User: What are we starting from, and how does the antibody sit on its target?

The target, a Bacteroidota protein with a secretion system C-terminal sorting domain: MIKKLLCVMLFLLSYGWTEAQQIATTTDNPLPLEEQLSFYPNPAKEEVQLTNTTGDLVECTVFNILGDKVVSKSLASVQTDLSLEHVPSGVYIVAFYYKGQTITERLIKE

The starting antibody Fv: VH: EVQLVESGAEVKKPGSSVKVSCMASGGFFSSYVFSWVRQAPGQGLEWMGGILLILDKINYAQKFQGRVTITADASTSTVYMELSSLRSEDTAVYYCARANPFAPPGEPRNGMDVWGQGTTVTVSS VL: QSALTQPASLSGSPGQSITISCSGSSSYFSDGYKISWYQQHPGKAPKLIIYDVSNRPSGVSDRLSGSKSGTTASLTISGLQAEDEADYYCSSSRFGLKIVFGGGTKLTVL

The two are predicted to dock like this:
Amino acid sequence: MIKKLLCVMLFLLSYGWTEAQQIATTTDNPLPLEEQLSFYPNPAKEEVQLTNTTGDLVECTVFNILGDKVVSKSLASVQTDLSLEHVPSGVYIVAFYYKGQTITERLIKE
Amino acid sequence: EVQLVESGAEVKKPGSSVKVSCMASGGFFSSYVFSWVRQAPGQGLEWMGGILLILDKINYAQKFQGRVTITADASTSTVYMELSSLRSEDTAVYYCARANPFAPPGEPRNGMDVWGQGTTVTVSS
Amino acid sequence: QSALTQPASLSGSPGQSITISCSGSSSYFSDGYKISWYQQHPGKAPKLIIYDVSNRPSGVSDRLSGSKSGTTASLTISGLQAEDEADYYCSSSRFGLKIVFGGGTKLTVL
């Protein structure tokens, strides 16, 4: 990151806190939702482990590529197992629903 | 809070091309279908094509196949529609619209629930 | 020629109920196709008023209802009001990537 301050005696922001505050705001960001809501393994065989570190209840739905719902699961724990035993091999979309957002990721079932 | 903002009006000569942009705010860009729908003066709605990035799928209406190109840039949350070989019949308002094929229960699914303001394209000599 | 046929115009008096029809070939009414309705006031973008045949988005009046029978979808507006004067379009869509529109119906409230 390139610092953009010019200082006569000591490195300071020319507009008071403006440029220092820009740097400070990057340290306040929570983990991206994609890091808080995930699954493993991918590709999957018989089972995936769904991860939810948000601290809240999150709903999850798996869709086939035609948009049909395959399975839904409530994620009340940090780790939740989801069986894919009866799910045909193919490409699927895993959708997490959290605070009015839909977060999707491709799942490959082998 | 989700909005689609389209680029400004265009005046074009026959035989040229036009490229309209549609910037999406709010939500996750790659999860949605973005469609282009046009409306000639006094006429109905006409679907031109759509794109869904999570599945790398683009589909065009047969009428526009070969003249329309839809692209997207996820880094800027922007969808583009380019229409080539323009003719006077292409004079219309061009809308972008968004649908969520993966919407939760109780929210619109597969319907275009967010629309841009429309971009007027006029083709005249 | 529109893939879905609607009456070109309809009229009704305030307080009356009216029904707008939308008909087409059986392919637009089966096998993963979903019916939607849009309302468009002059100079405005279309607004989704019915999705998946009969569901209302949040903020759409319960005076509007949708149904389907065979190869005909219907939009019913009860208790007509002046603001219902608009153009109405049906559509049929498969996964949001294969979309057709009806020709539109101009509704006049007299």

Advisor: Every structure and binding effect described here is computed, not measured. Numbering runs sequentially along each chain. Antibody residues carry VH or VL, and the others belong to the target.

The heavy chain covers a face of the target's strands. In CDR-H1, VH F28 rests on I103 and VH S31 hydrogen-bonds to T104. In CDR-H2, VH I54 and VH L55 meet I93, and VH D56 forms a salt bridge with R106. CDR-H3 spans F63, I93, Y97, T102 and T104. From CDR-L3, VL F95 reaches the loop at L66 and G67.

User: What does VH F102R/R109Y do?

Advisor: VH F102 lies against F63, I93 and T104, with a backbone hydrogen bond to Y97. VH R109 touches F63, near the similarly charged K69. The pair is predicted to weaken binding, and the model cannot place the design reliably. Putting a charge on a largely hydrophobic patch may be the cost, though the edits cannot be separated.

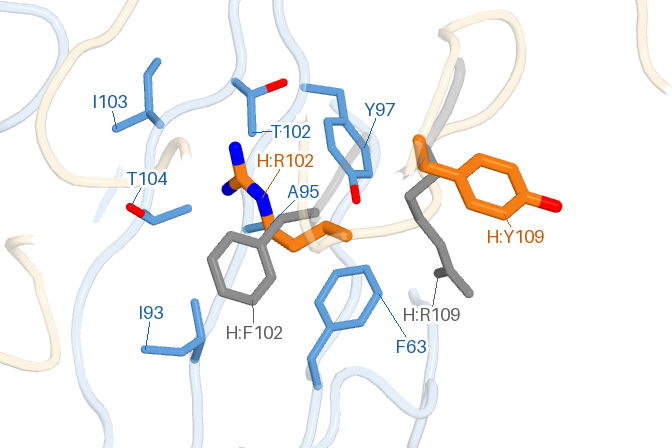
VH F102R/R109Y is overlaid on the earlier pose near F63, I93 and Y97, with old side chains gray, new ones orange and target residues blue. In every panel, a dashed line is a polar contact in that particular model; some don't hold up in repeat predictions, and the text doesn't count them.

User: And VH P104L/P105T?

Advisor: VH P104 rests on Y97, while VH P105 only grazes K69. This design is inferior by the score, and its position on the target is uncertain. Prolines restrict the backbone, so losing both may loosen CDR-H3.

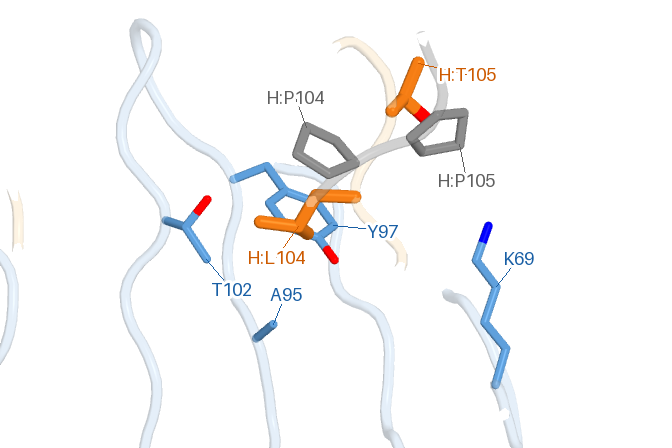
VH P104L/P105T is overlaid on the earlier pose near K69, A95 and Y97.

User: What about VH I54V?

Advisor: VH I54 contacts I93 and R106. Trimming it by one carbon is predicted to strengthen binding, and this becomes the current lead. Valine keeps I93 and meets T104 and E105, while VH S31 gains a hydrogen bond to the T104 backbone. The smaller side chain probably lets both loops settle closer to the strand.

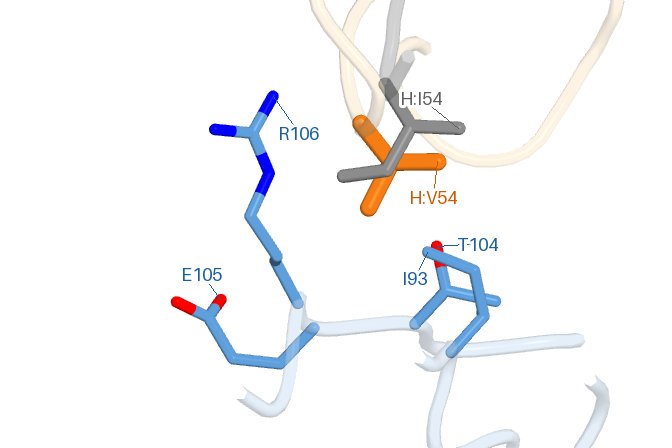
VH I54V is shown with I93, T104, E105 and R106.

User: How does VH S31D/V54I fare?

Advisor: In the current lead, VH S31 hydrogen-bonds to the backbone of T102 and T104 and to the T104 side chain. VH V54 touches I93, T104 and E105. The design is far less likely to bind, by the model, and no dependable pose emerges. It undoes the valine gain, and aspartate may also fit poorly where a small hydroxyl sat close to the backbone.

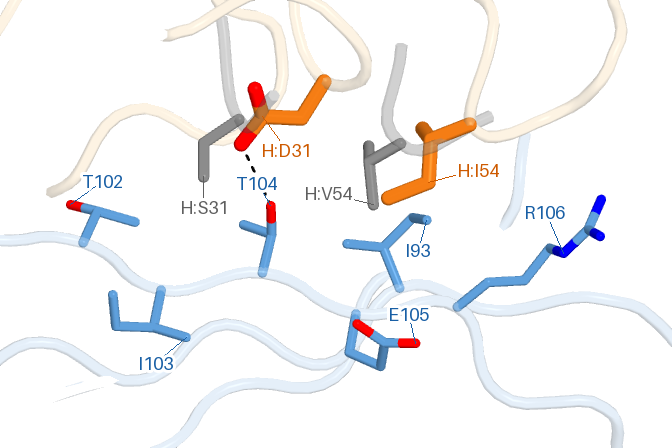
VH S31D/V54I is shown with I93 and the stretch from T102 to R106.

User: What happens with VH F102T and VL F95L?

Advisor: These replace the ring lying across F63, I93 and T104 and the ring on L66 and G67. Together they are expected to hurt, leaving the binding arrangement unresolved. Both shrink an aromatic side chain, so lost hydrophobic contact is a plausible cause.

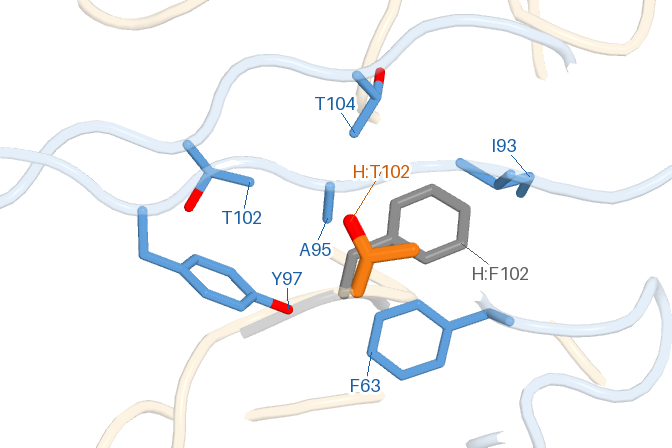
VH F102T is shown with F63, I93, Y97 and T104.

User: What about VH S30N/F34Y?

Advisor: VH S30 just brushes T104, and VH F34 has no lasting contact with the target. The pair is superior by the score, so both edits join the current lead. VH N30 still only brushes T104 and VH Y34 makes no steady contact, so the contacts do not explain the gain.

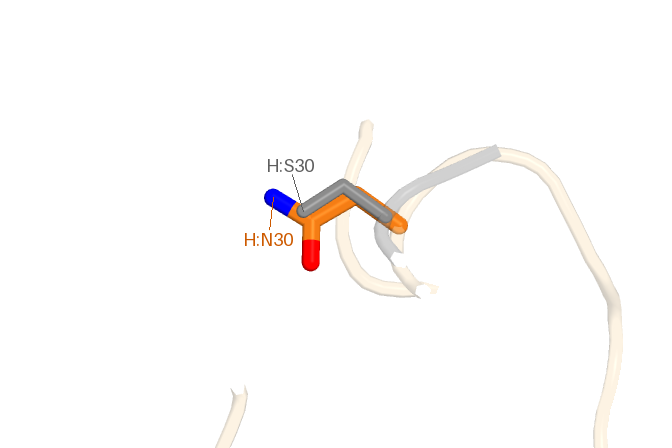
VH S30N is shown with no target residue close enough to draw.

User: And VH F28W with VL F95P?

Advisor: VH F28 rests on I103, and VL F95 on L66 and G67. This combination is predicted to strengthen binding greatly, and both edits carry forward in the current lead. Tryptophan holds I103 and also reaches E34 in a helix, while proline keeps L66 and gives up G67. VH L55 now meets I65, and VH N100 nestles against T102. The broader ring may bridge strand and helix, and proline may stiffen CDR-L3, but neither can take sole credit.

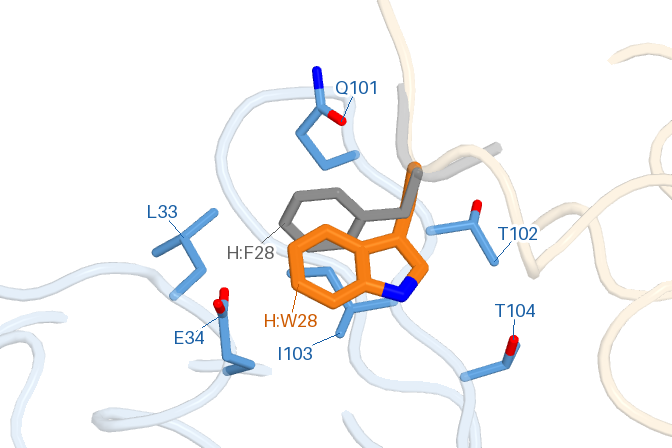
VH F28W is shown with L33, E34 and I103.

User: What does VH W28I/V54I do?

Advisor: VH W28 spans E34 and I103. VH V54 touches I93, T104 and E105, and its backbone now hydrogen-bonds to R106. The design is markedly inferior by the score. VH I28 still meets E34 and I103, but VH I54 loses T104 and the hydrogen bond, and VH S31 no longer rests against T102. The extra bulk at VH 54 may hold the loops off the strand.

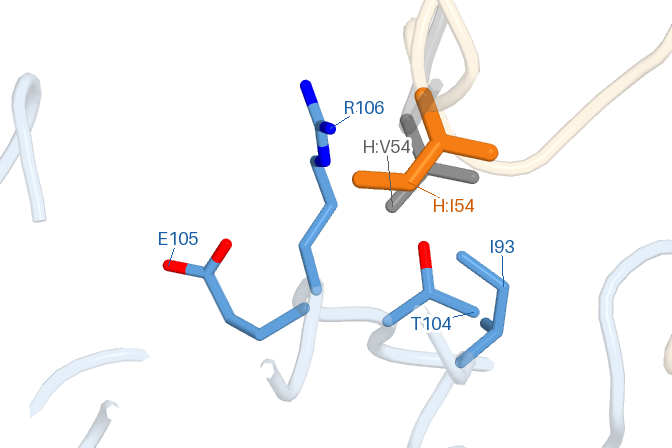
VH V54I is shown beside I93, T104, E105 and R106.

User: And VH W28I alone?

Advisor: Removing the ring from E34 and I103 is expected to hurt, though less than the double edit did. Isoleucine only skims E34, Q101, T102 and I103. VH S31 loses its close fit against T104, although VH L55 picks up R106. A broad, flat side chain seems to fill this site better, and the comparison suggests that VH V54I added its own penalty.

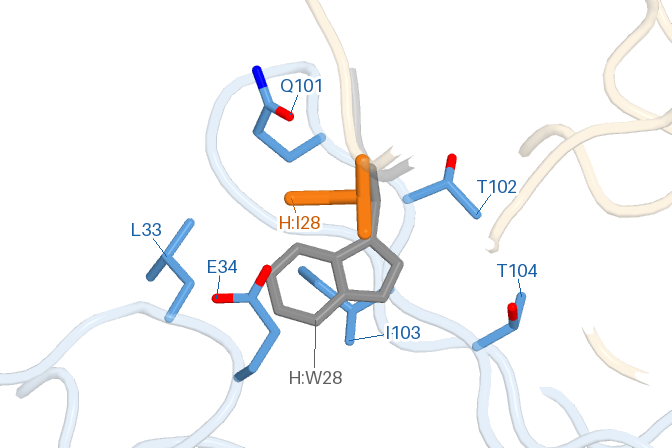
VH W28I is shown with E34, Q101, T102 and I103.

User: How about VH L55N?

Advisor: VH L55 sits against I65 and I93. With asparagine, the design is less likely to bind, by the model. It keeps I93 but loses I65, and VH S31 eases away from T102. A polar amide is probably a poor partner for these isoleucines.

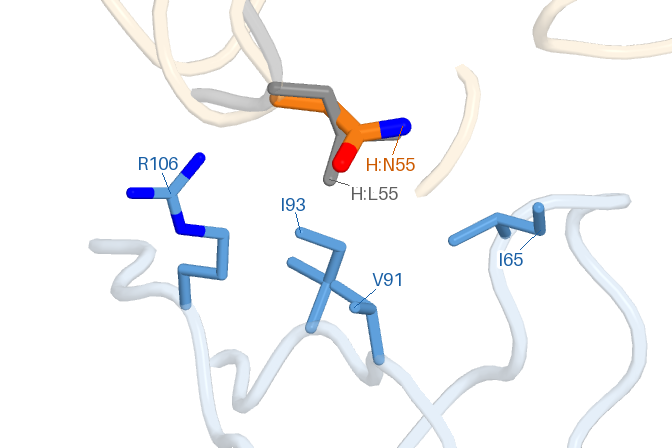
VH L55N is shown with I65, V91, I93 and R106.

User: What comes of VH S31D with VL R94G?

Advisor: VH S31 hydrogen-bonds along T102 and T104, while VL R94 has only glancing contact with L66. The edits are predicted to weaken binding sharply, and the model finds no convincing placement. Aspartate again may disrupt the serine's bonds, though glycine could also make CDR-L3 too flexible.

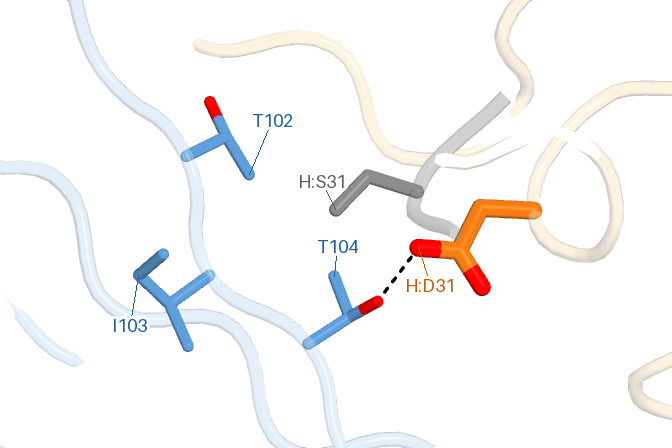
VH S31D is shown with T102, I103 and T104.

User: And VH S31R/D56R?

Advisor: These replace the same serine and the aspartate paired with R106. They are expected to hurt badly, and the pose is left in doubt. Arginine may be too large for the serine's place, and at VH 56 it could repel R106. Either or both could be responsible.

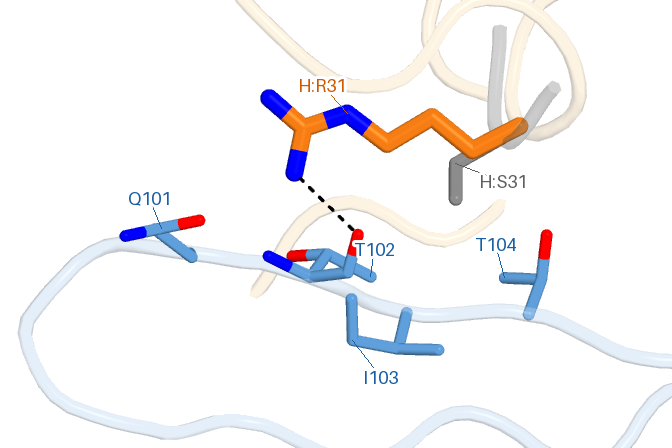
VH S31R is shown with Q101, T102, I103 and T104.

User: What about VH V54I with VL R94L?

Advisor: VH V54 lies against I93, T104 and E105 and bonds to R106 through its backbone, and VL R94 grazes L66. The result is far inferior by the score. Isoleucine touches I93, E105 and R106 but loses T104 and the hydrogen bond. VH S31 loses its fit against T102 and its bond to the T104 backbone. VL L94 has no stable contact, and VL P95 leaves L66. Crowding at VH 54 again fits, though the light-chain edit may contribute.

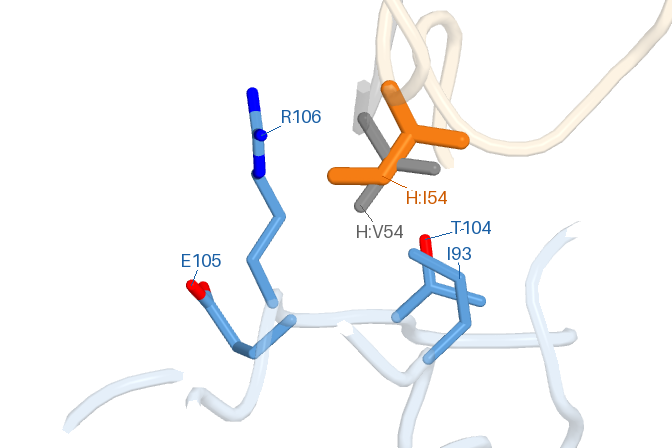
VH V54I is shown among I93, T104, E105 and R106.

User: What does VH D56T do?

Advisor: VH D56 forms the salt bridge with R106. Replacing it leaves predicted binding about the same, so the current lead keeps aspartate. Threonine hardly reaches R106, while VL R94 settles against L66. The salt bridge may add little, as is common when water competes for the charges, or the new contact may offset its loss.

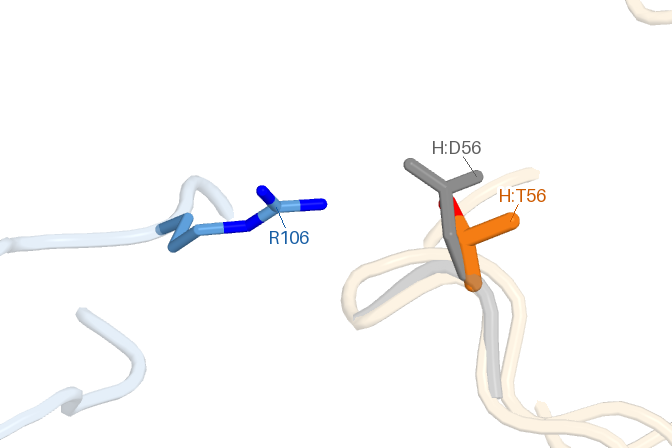
VH D56T is shown with R106.

User: And VH F102N?

Advisor: VH F102 covers F63, I93 and T104, and its backbone bonds to Y97. Asparagine makes the design much less likely to bind, by the model, with no trustworthy pose. This single edit isolates the position and suggests that the patch needs a large hydrophobic side chain, consistent with the arginine and threonine designs.

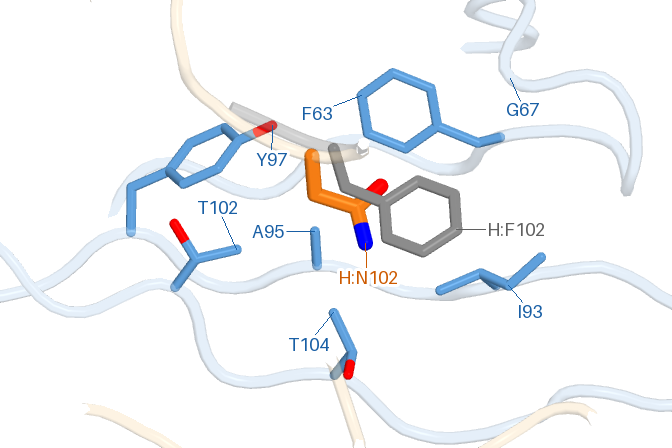
VH F102N is overlaid on the earlier pose near F63, I93, Y97 and T104.

User: Which design is best overall, and what does this target want?

Advisor: The best carries VH F28W/S30N/F34Y/I54V and VL F95P. It is predicted to bind far more strongly than the start, with a confidently modelled interface.

Its sequence: VH: EVQLVESGAEVKKPGSSVKVSCMASGGWFNSYVYSWVRQAPGQGLEWMGGILLVLDKINYAQKFQGRVTITADASTSTVYMELSSLRSEDTAVYYCARANPFAPPGEPRNGMDVWGQGTTVTVSS VL: QSALTQPASLSGSPGQSITISCSGSSSYFSDGYKISWYQQHPGKAPKLIIYDVSNRPSGVSDRLSGSKSGTTASLTISGLQAEDEADYYCSSSRPGLKIVFGGGTKLTVL

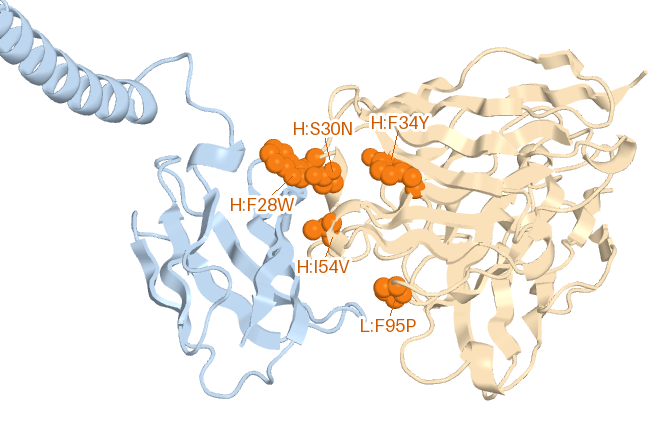
The final complex has the target in pale blue, the binder in pale orange and side chains that differ from the start as orange spheres.

The predictions favor hydrophobic cover of the strand face: phenylalanine at VH 102 over F63 and I93, leucine at VH 55 against I65 and I93, and tryptophan at VH 28 across I103 and E34. Along the strand from T102 to R106 they favor small side chains, with serine at VH 31 for hydrogen bonds and valine at VH 54 for a close fit.

VH N30, VH Y34, VL P95 and the prolines at VH 104 and 105 are worth keeping, although their evidence comes only from paired edits. The salt bridge to R106 appears optional, since VH 56 tolerates threonine. The predictions argue against polar replacements at VH 55 or VH 102, a smaller aliphatic side chain at VH 28, and isoleucine at VH 54. Charge at VH 31 also looks unfavorable, though it always came with another edit.